Researcher: How does the starting nanobody sit on its target, a peptide deformylase from Actinomycetota?

Target: MAVREIRLFGDPILKTVSQPITEITDSIRSLVVDLEQTTAITGRAGVAANQIGVNLRAFGYHVEGVVGHFINPEIIEQSGELIELDEGCLSLPEIWSKTPRYAKIVIRGQKVTGEMFQQEAEGLLAQVFQHEVDHLDGLVYLDRLEASARKVCMAALRDTTWFMRN

Starting nanobody: QVQLVESGGGLVQPGGSLRLSCAASGISIRGKTAGWYRQAPGKQRELVARSSVVEPTKYADSVKGRFTISRDNDKSTVYLQMNSLKPEDTAVYYCNIYGPLPGGLITVDSWGQGTQVTVSS

Computed backbone of the complex, before any changes:
């Protein structure tokens, strides 16, 4: 059980659709602890399993002092307008962009206890849930940007030392 | 805890130069928007210069060609080189750092306490 290293953009796991969790085993319980501990670091709001090298559909979140997780999350409703939010990513150090996100969503998934859970979210929490579910679908926030904004981000990416080292 | 400390202000004659520094602690400025703002007595705070990853560097029209914003990411320091100073440049100058923390989803919007610049004969 540990704070885990974050996989960086360019790693194929971040482009891979994560596999459903079909049974909550001791291995899955361990994964959830790692996700919550990795997310609980000050300044972090969410970590998806593929960001720590695990190709399974789970994420941890940390919003307004609350640390939690979802197993097999699904966004089942999206409402309100798309709004432009400041968004970066642990897997994309030093770059960020205004990113379109729905203002309100409803998420459904499972807790590590086996309990099915459904929750409405708005604000930062809605942004975090959309961001983390995208990761599990092999997407990063760059994939949500219009072409001009993505081009700016890709240019900035090439100027970072971490990306040029692969 | 994030702290921004401006320095380099002072009294200077018209036509002179000053270099302001803004030292950031508790935060990296790498990848963030950095700006200098100023406020003269009785006036609203106004943008002087802004350096950003997400848009081109911007200067107020009144300072273009005279002022240059720069930064040293390794020292977490933002600079404003002010040349050909005029009495109208007299103000308190404030540093601002804006953008997401390394986690990507929580943003910072931090201000320094300011440094006085006085341009008088």
């Amino acid at each position: 059980m540990a704070v885990r290293e974050i996989r960086l953009f360019g790693d194929p796991i971040l482009k891979t659709v994560s596999q459903p969790i079909t049974e909550i085993t001791d291995s899955i319980r361990s994964l959830v602890v790692d996700l919550e501990q990795t997310t609980a670091i000050t300044g972090r709001a969410g970590v998806a399993a593929n960001q720590i090298g695990v190709n399974l559909r789970a994420f941890g979140y940390h919003v307004e002092g609350v640390v939690g997780h979802f197993i097999n999350p699904e966004i089942i409703e999206q409402s309100g307008e798309l709004i432009e939010l400041d968004e970066g990513c642990l897997s994309l150090p030093e770059i960020w962009s205004k990113t379109p996100r729905y203002a309100k969503i409803v998420i459904r998934g499972q807790k590590v206890t086996g309990e099915m859970f459904q929750q409405e979210a708005e604000g930062l929490l809605a942004q975090v849930f959309q961001h983390e579910v995208d990761h599990l679908d092999g997407l990063v926030y760059l994939d949500r940007l219009e072409a001009s904004a993505r081009k700016v981000c890709m240019a900035a990416l090439r100027d970072t030392t971490w990306f040029m080292r692969n | 805890q994030v702290q921004l400390v401006e320095s380099g202000g002072g009294l200077v004659q018209p036509g002179g130069s000053l270099r302001l520094s803004c030292a950031a602690s508790g935060i990296s400025i790498r990848g963030k928007t950095a700006g200098w703002y100023r406020q003269a007595p009785g006036k609203q705070r106004e943008l002087v210069a802004r350096s950003s990853v997400v848009e081109p560097t911007k200067y107020a029209d009144s300072v273009k060609g005279r002022f240059t914003i720069s930064r040293d990411n390794d020292k977490s320091t933002v600079y404003l080189q002010m040349n050909s100073l005029k009495p109208e440049d007299t103000a308190v100058y404030y540093c601002n750092i804006y953008g997401p923390l390394p986690g990507g989803l929580i943003t910072v919007d931090s201000w320094g306490q300011g440094t006085q610049v006085t341009v008088s004969s």

Modeller: Every structure and binding outcome here is computed rather than measured, and numbering is sequential along each chain. In CDR3, Leu105 nestles against the target's Ala45, Glu87, Gln127, Val128 and His131, and Ile106 against Gly43 and Ala45. The binder's Gly104 makes a backbone hydrogen bond with target Gly88, and its Tyr98 hydrogen-bonds to Asp86.

The target's Trp96 meets binder Val54, Tyr98 and Pro100 and hydrogen-bonds to the backbone of Gly31, while binder Arg30 rests on Glu94. This design is the first template, the running best from which each variant is made and against which it is judged.

Researcher: Would G104Y be a gain or a loss for binding?

Modeller: A large predicted loss. No reliable pose emerges. The glycine's backbone lies against target Gly88, probably leaving no room for an aromatic ring.

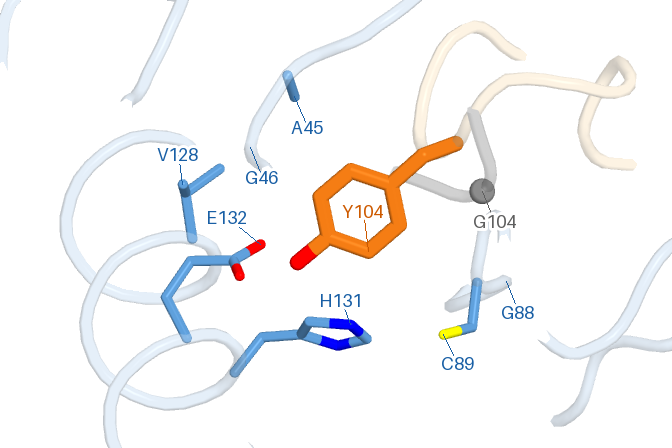
G104Y near target Gly88, Cys89 and His131, with the old side chain gray, the new one orange and target residues blue. Dashes in these pictures mark polar contacts in a single prediction; only those that persist from model to model count as bonds in the text.

Researcher: Any binding benefit from G104L?

Modeller: None, it's a serious predicted liability. The binder cannot be placed with confidence, so even an aliphatic side chain seems to disturb the backbone pairing with target Gly88.

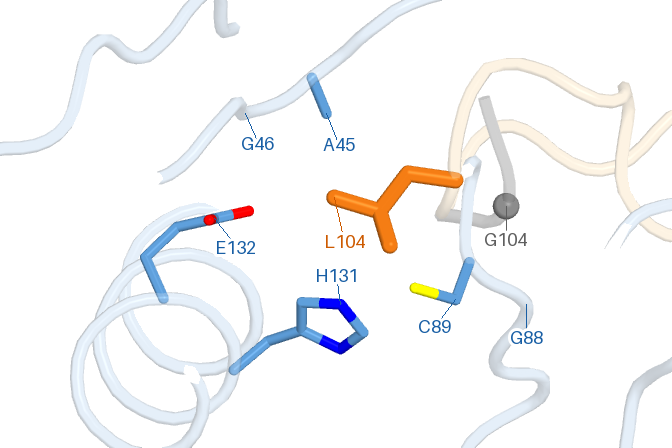
G104L near target Ala45, Gly88 and Cys89.

Researcher: Is G104N+L105F enhancing, neutral or detrimental for affinity?

Modeller: Strongly detrimental, by prediction. The pose becomes uncertain. Asparagine may crowd target Gly88, or phenylalanine may overfill the leucine's pocket by Val128 and His131; the pair doesn't separate these.

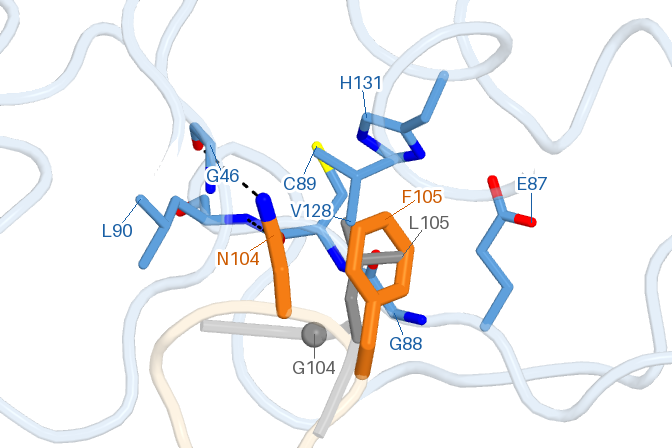
G104N+L105F near target Gly88, Val128 and His131.

Researcher: Gain or loss for P102E+L105T?

Modeller: A large modelled loss, with no dependable pose. Pro102 only grazes target Cys89 and Leu90, whereas Leu105 fills a pocket. The shorter, polar threonine is the likelier cause, though neither substitution is isolated.

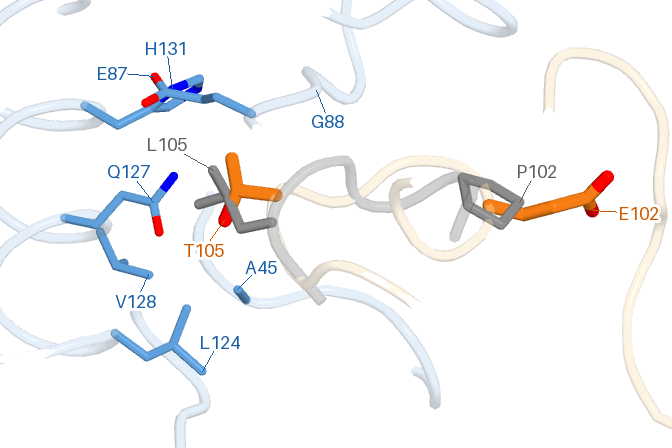
P102E+L105T with target Ala45, Gln127 and Val128.

Researcher: Does G103R bring any benefit?

Modeller: No, it's predicted to do great harm, and the binder finds no settled position. Gly103 brushes target Gly43, Arg44, Cys89 and Leu90. An arginine may be too bulky there, or deny the loop a turn that glycine allows.

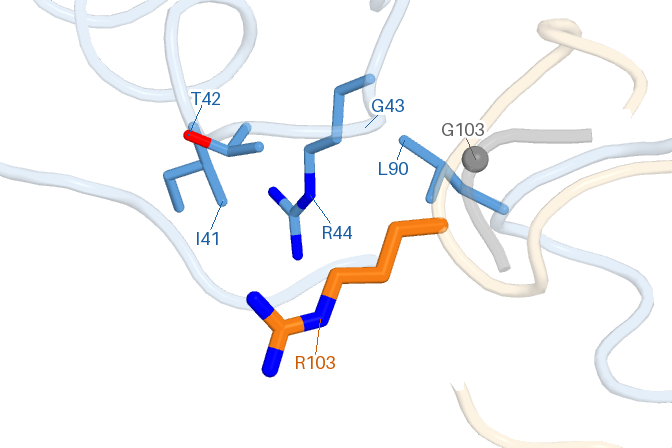
G103R near target Gly43, Arg44 and Leu90.

Researcher: How would you classify P102V+I106R?

Modeller: Severely detrimental in the prediction, without a trustworthy pose. Arginine puts a charge where isoleucine covers target Gly43 and Ala45, and valine removes proline's constraint on the loop. Either could matter.

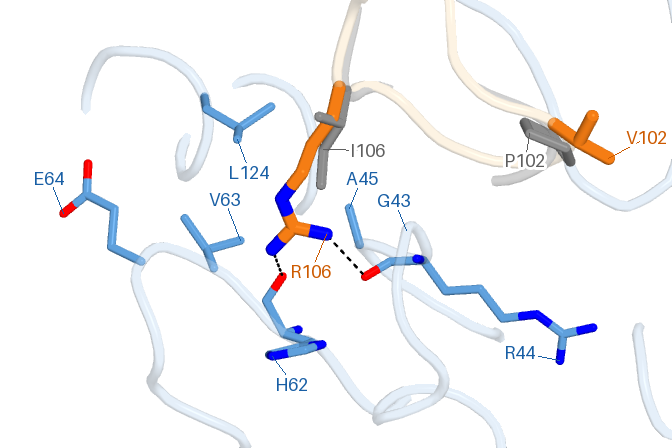
P102V+I106R with target Gly43, Arg44 and Ala45.

Researcher: Would G104F+L105D gain or lose?

Modeller: It's expected to lose heavily, and no clear pose forms. It adds bulk beside target Gly88 and offers the leucine's pocket a carboxylate near Glu87, both plausible problems.

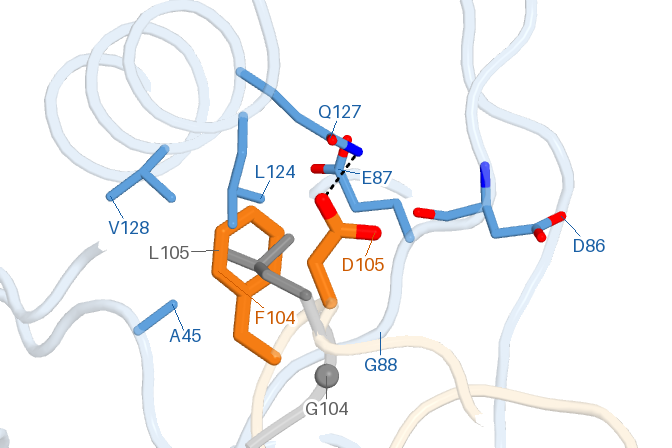
G104F+L105D near target Glu87, Gly88 and Val128.

Researcher: Any benefit from G104D?

Modeller: None, a major computed liability. The placement is again unreliable. Aromatic, aliphatic and acidic replacements all fare alike, suggesting that the pairing with target Gly88 needs glycine's small size or backbone freedom.

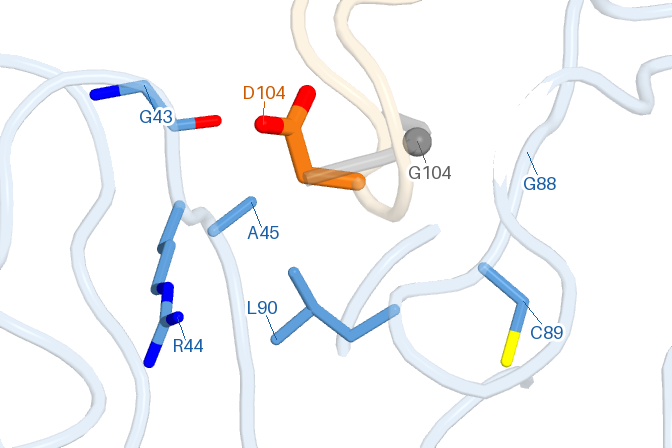
G104D near target Arg44, Gly88 and Cys89.

Researcher: Is L105H enhancing, neutral or detrimental?

Modeller: Strongly detrimental, as modelled, leaving no convincing pose. A flat, polar ring probably cannot reproduce leucine's nonpolar fit against target Ala45, Val128 and His131.

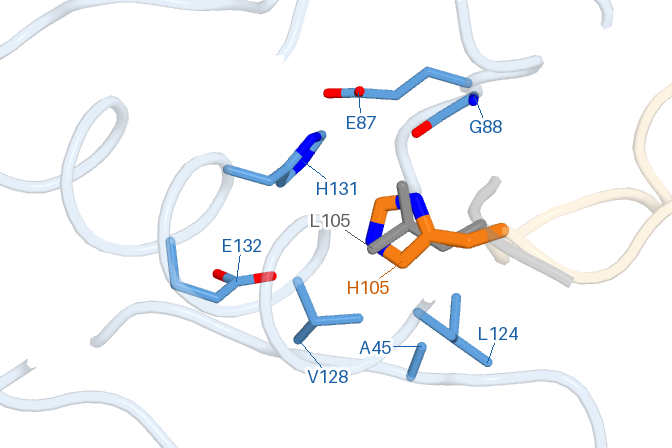
L105H near target Ala45, Val128 and His131.

Researcher: Gain or loss for T107I?

Modeller: A predicted gain. Threonine hardly reaches target Asp86, while isoleucine packs against it, and binder Leu101 now meets Gly43. Isoleucine keeps threonine's branching with more nonpolar surface, which may seat the loop better. This variant becomes the template.

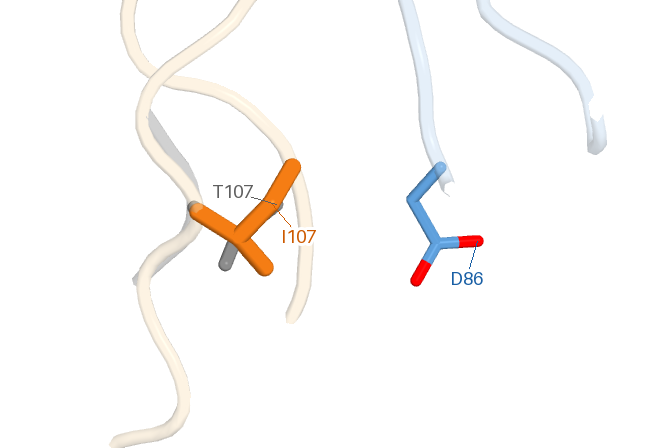
T107I beside target Asp86.

Researcher: Any benefit from T33R+L101G?

Modeller: Yes, a predicted benefit. In CDR1, threonine only skims target Trp96, but arginine lies against it, as suits a long cationic side chain beside an aromatic ring. Gly101 gives up the leucine's contact with target Gly43. Meanwhile binder Val53 reaches Ala156, Glu55 reaches Trp96 and Pro100 reaches Glu87. The credit can't be divided, and both substitutions join T107I in the template.

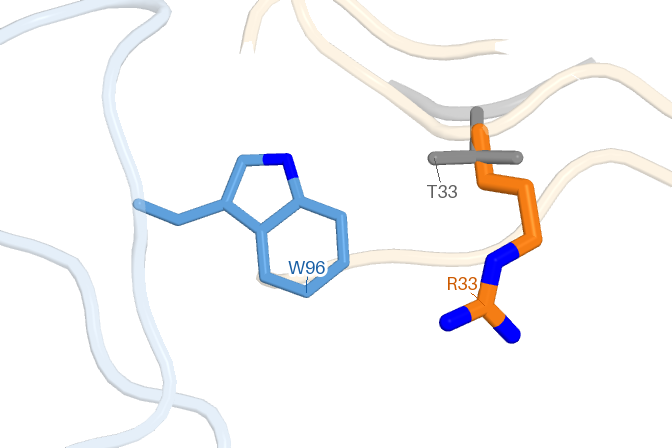
T33R beside target Trp96.

Researcher: How does G31I classify?

Modeller: As strongly detrimental to predicted affinity. Isoleucine touches target Glu94, Ile95 and Asp159, but the backbone hydrogen bond to Trp96 disappears and the pose shifts. Binder Arg30 leaves Glu94, and Val54 and Glu55 leave Trp96. New CDR3 backbone bonds to target Gly88 and Cys89 apparently don't compensate.

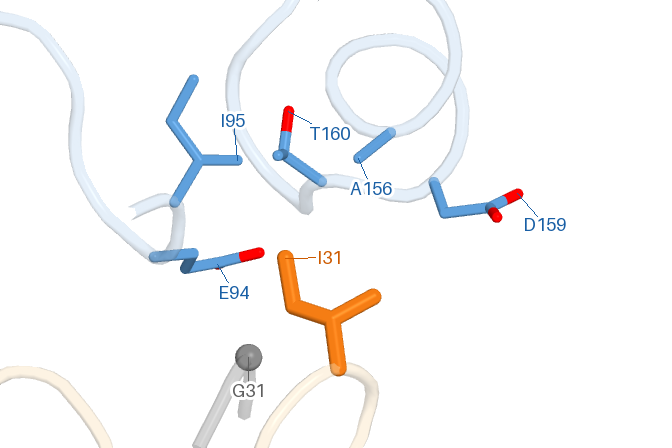
G31I near target Glu94, Ile95 and Asp159.

Researcher: Would S52N+I106L be a gain or a loss?

Modeller: A large computed loss. Position 52 loses its faint contact with target Trp96, and Leu106 keeps Ala45 but trades Gly43 for Leu124. CDR3 gains backbone bonds, yet in CDR2 Val53 leaves target Ala156, and Val54 and Glu55 leave Trp96. That release may be the cost, whichever substitution causes it.

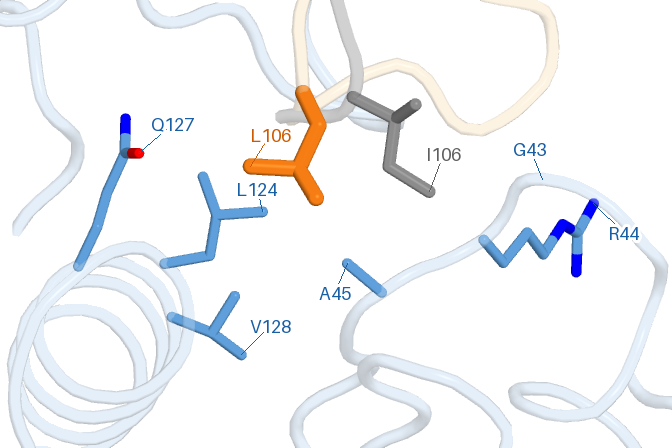
I106L near target Gly43, Ala45 and Leu124.

Researcher: Does R33I+Y98W offer any benefit?

Modeller: None, it's a severe predicted liability with no credible pose. It removes the arginine lying on target Trp96 and the tyrosine that hydrogen-bonds to Asp86. Either change, or tryptophan's bulk, could be responsible.

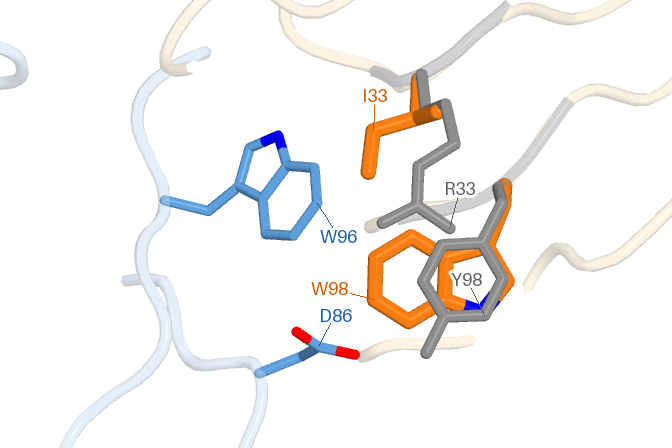
R33I+Y98W laid onto the template's pose, with target Asp86 and Trp96.

Researcher: Enhancing, neutral or detrimental for G103L?

Modeller: Markedly detrimental in the model. The glycine makes only glancing contacts, whereas Leu103 packs against target Ala45, Val128 and His131 and takes over the backbone bond to Gly88 from binder Gly104. Binder Leu105 loses Gln127, and Pro100 loses Glu87. The new leucine seems to compete for Leu105's pocket, pulling the loop out of register.

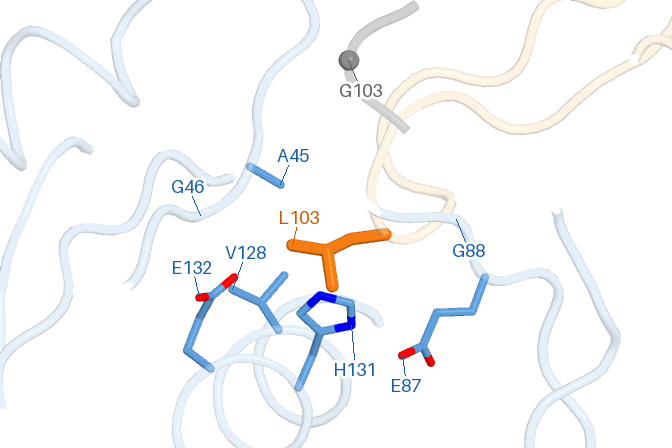
G103L near target Ala45, Gly88 and His131, with the old binder laid onto the new pose.

Researcher: Is L105S a gain or a loss?

Modeller: A large expected loss. Serine touches target Arg44 and hydrogen-bonds to Ala45's backbone, but abandons Glu87, Gln127, Val128 and His131. Binder Ile106 gains a backbone bond to Gly43, while Gly104 loses its bond to Gly88. The new polar contacts seem a poor substitute for filling the pocket.

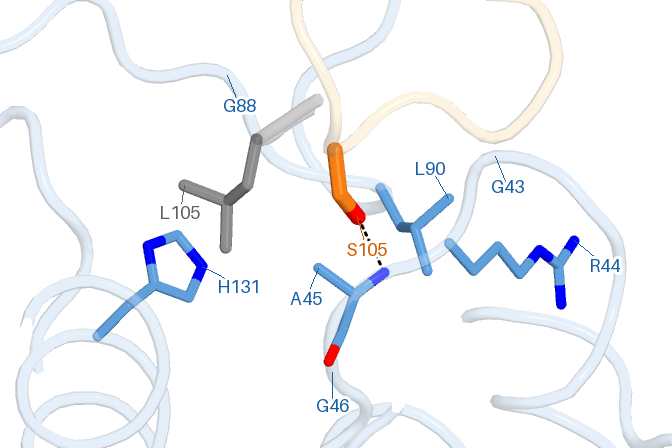
L105S near target Arg44, Ala45 and His131.

Researcher: Any benefit from G31D+I107L?

Modeller: No, a heavy predicted penalty. Leu107 extends from target Asp86 to Glu87 and Trp96, but Asp31 loses the backbone bond to Trp96 and sits against the like-charged Glu94. Binder Arg30, Val53 and Glu55 lose their contacts, while CDR3 gains backbone bonds. The resemblance to G31I points to the missing glycine, without clearing I107L.

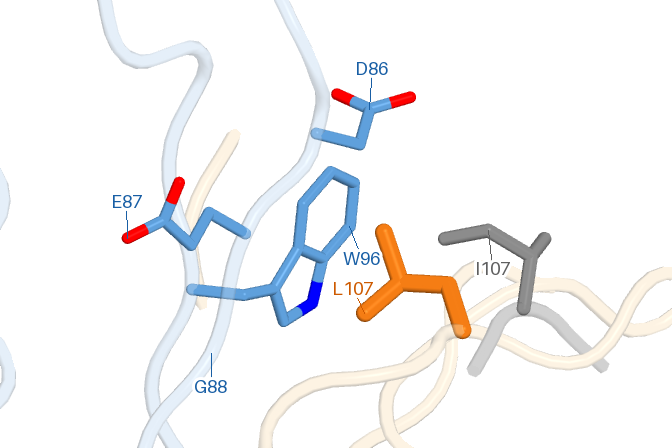
I107L near target Asp86, Glu87 and Trp96.

Researcher: How would you classify K32L+P102R?

Modeller: Neutral, by prediction. Before and after, position 32 just brushes target Trp96 and position 102 just brushes Leu90, so both appear peripheral. Binder Val53 slips off Ala156 with little apparent cost. The template stays.

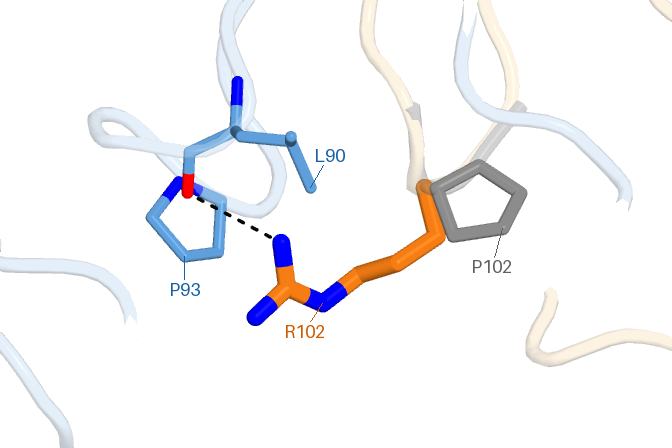
P102R near target Leu90 and Pro93.

Researcher: Which design is best overall?

Modeller: The one carrying T33R+L101G+T107I. Its interface is confidently modelled, and its predicted binding is far better than the starting design's.

Final nanobody: QVQLVESGGGLVQPGGSLRLSCAASGISIRGKRAGWYRQAPGKQRELVARSSVVEPTKYADSVKGRFTISRDNDKSTVYLQMNSLKPEDTAVYYCNIYGPGPGGLIIVDSWGQGTQVTVSS

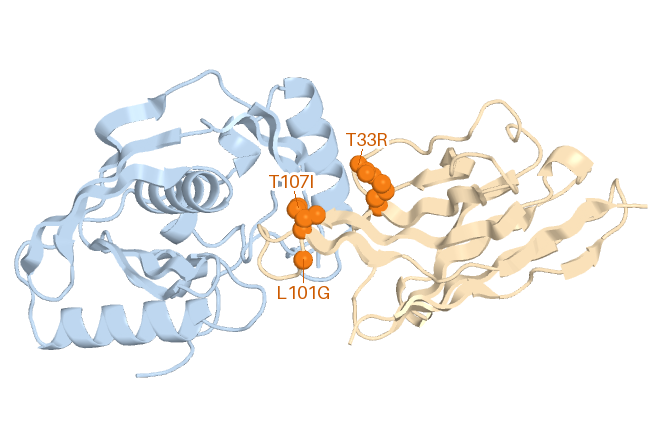
The final complex, target pale blue and binder pale orange, with side chains that differ from the start as orange spheres.

Researcher: So what does this target want from a binder?

Modeller: The predictions favor leucine at binder position 105, filling the pocket by target Ala45, Val128 and His131, and glycines at 103 and 104, probably to keep the backbone paired with Gly88. They favor nonpolar isoleucine at 107 against target Asp86. The best design also keeps Tyr98's hydrogen bond to Asp86 and Ile106 over Gly43 and Ala45, though neither is varied alone.

Around target Trp96, they favor binder Gly31 for its backbone bond, with packing from Val54, Glu55, Pro100 and Arg33, the last supported only together with Gly101. Positions 32 and 102 look more tolerant, judging from one paired variant.

They argue against side chains at 31, 103 or 104, polar replacements at 105, and extra CDR3 contacts that come at the expense of the grip on Trp96.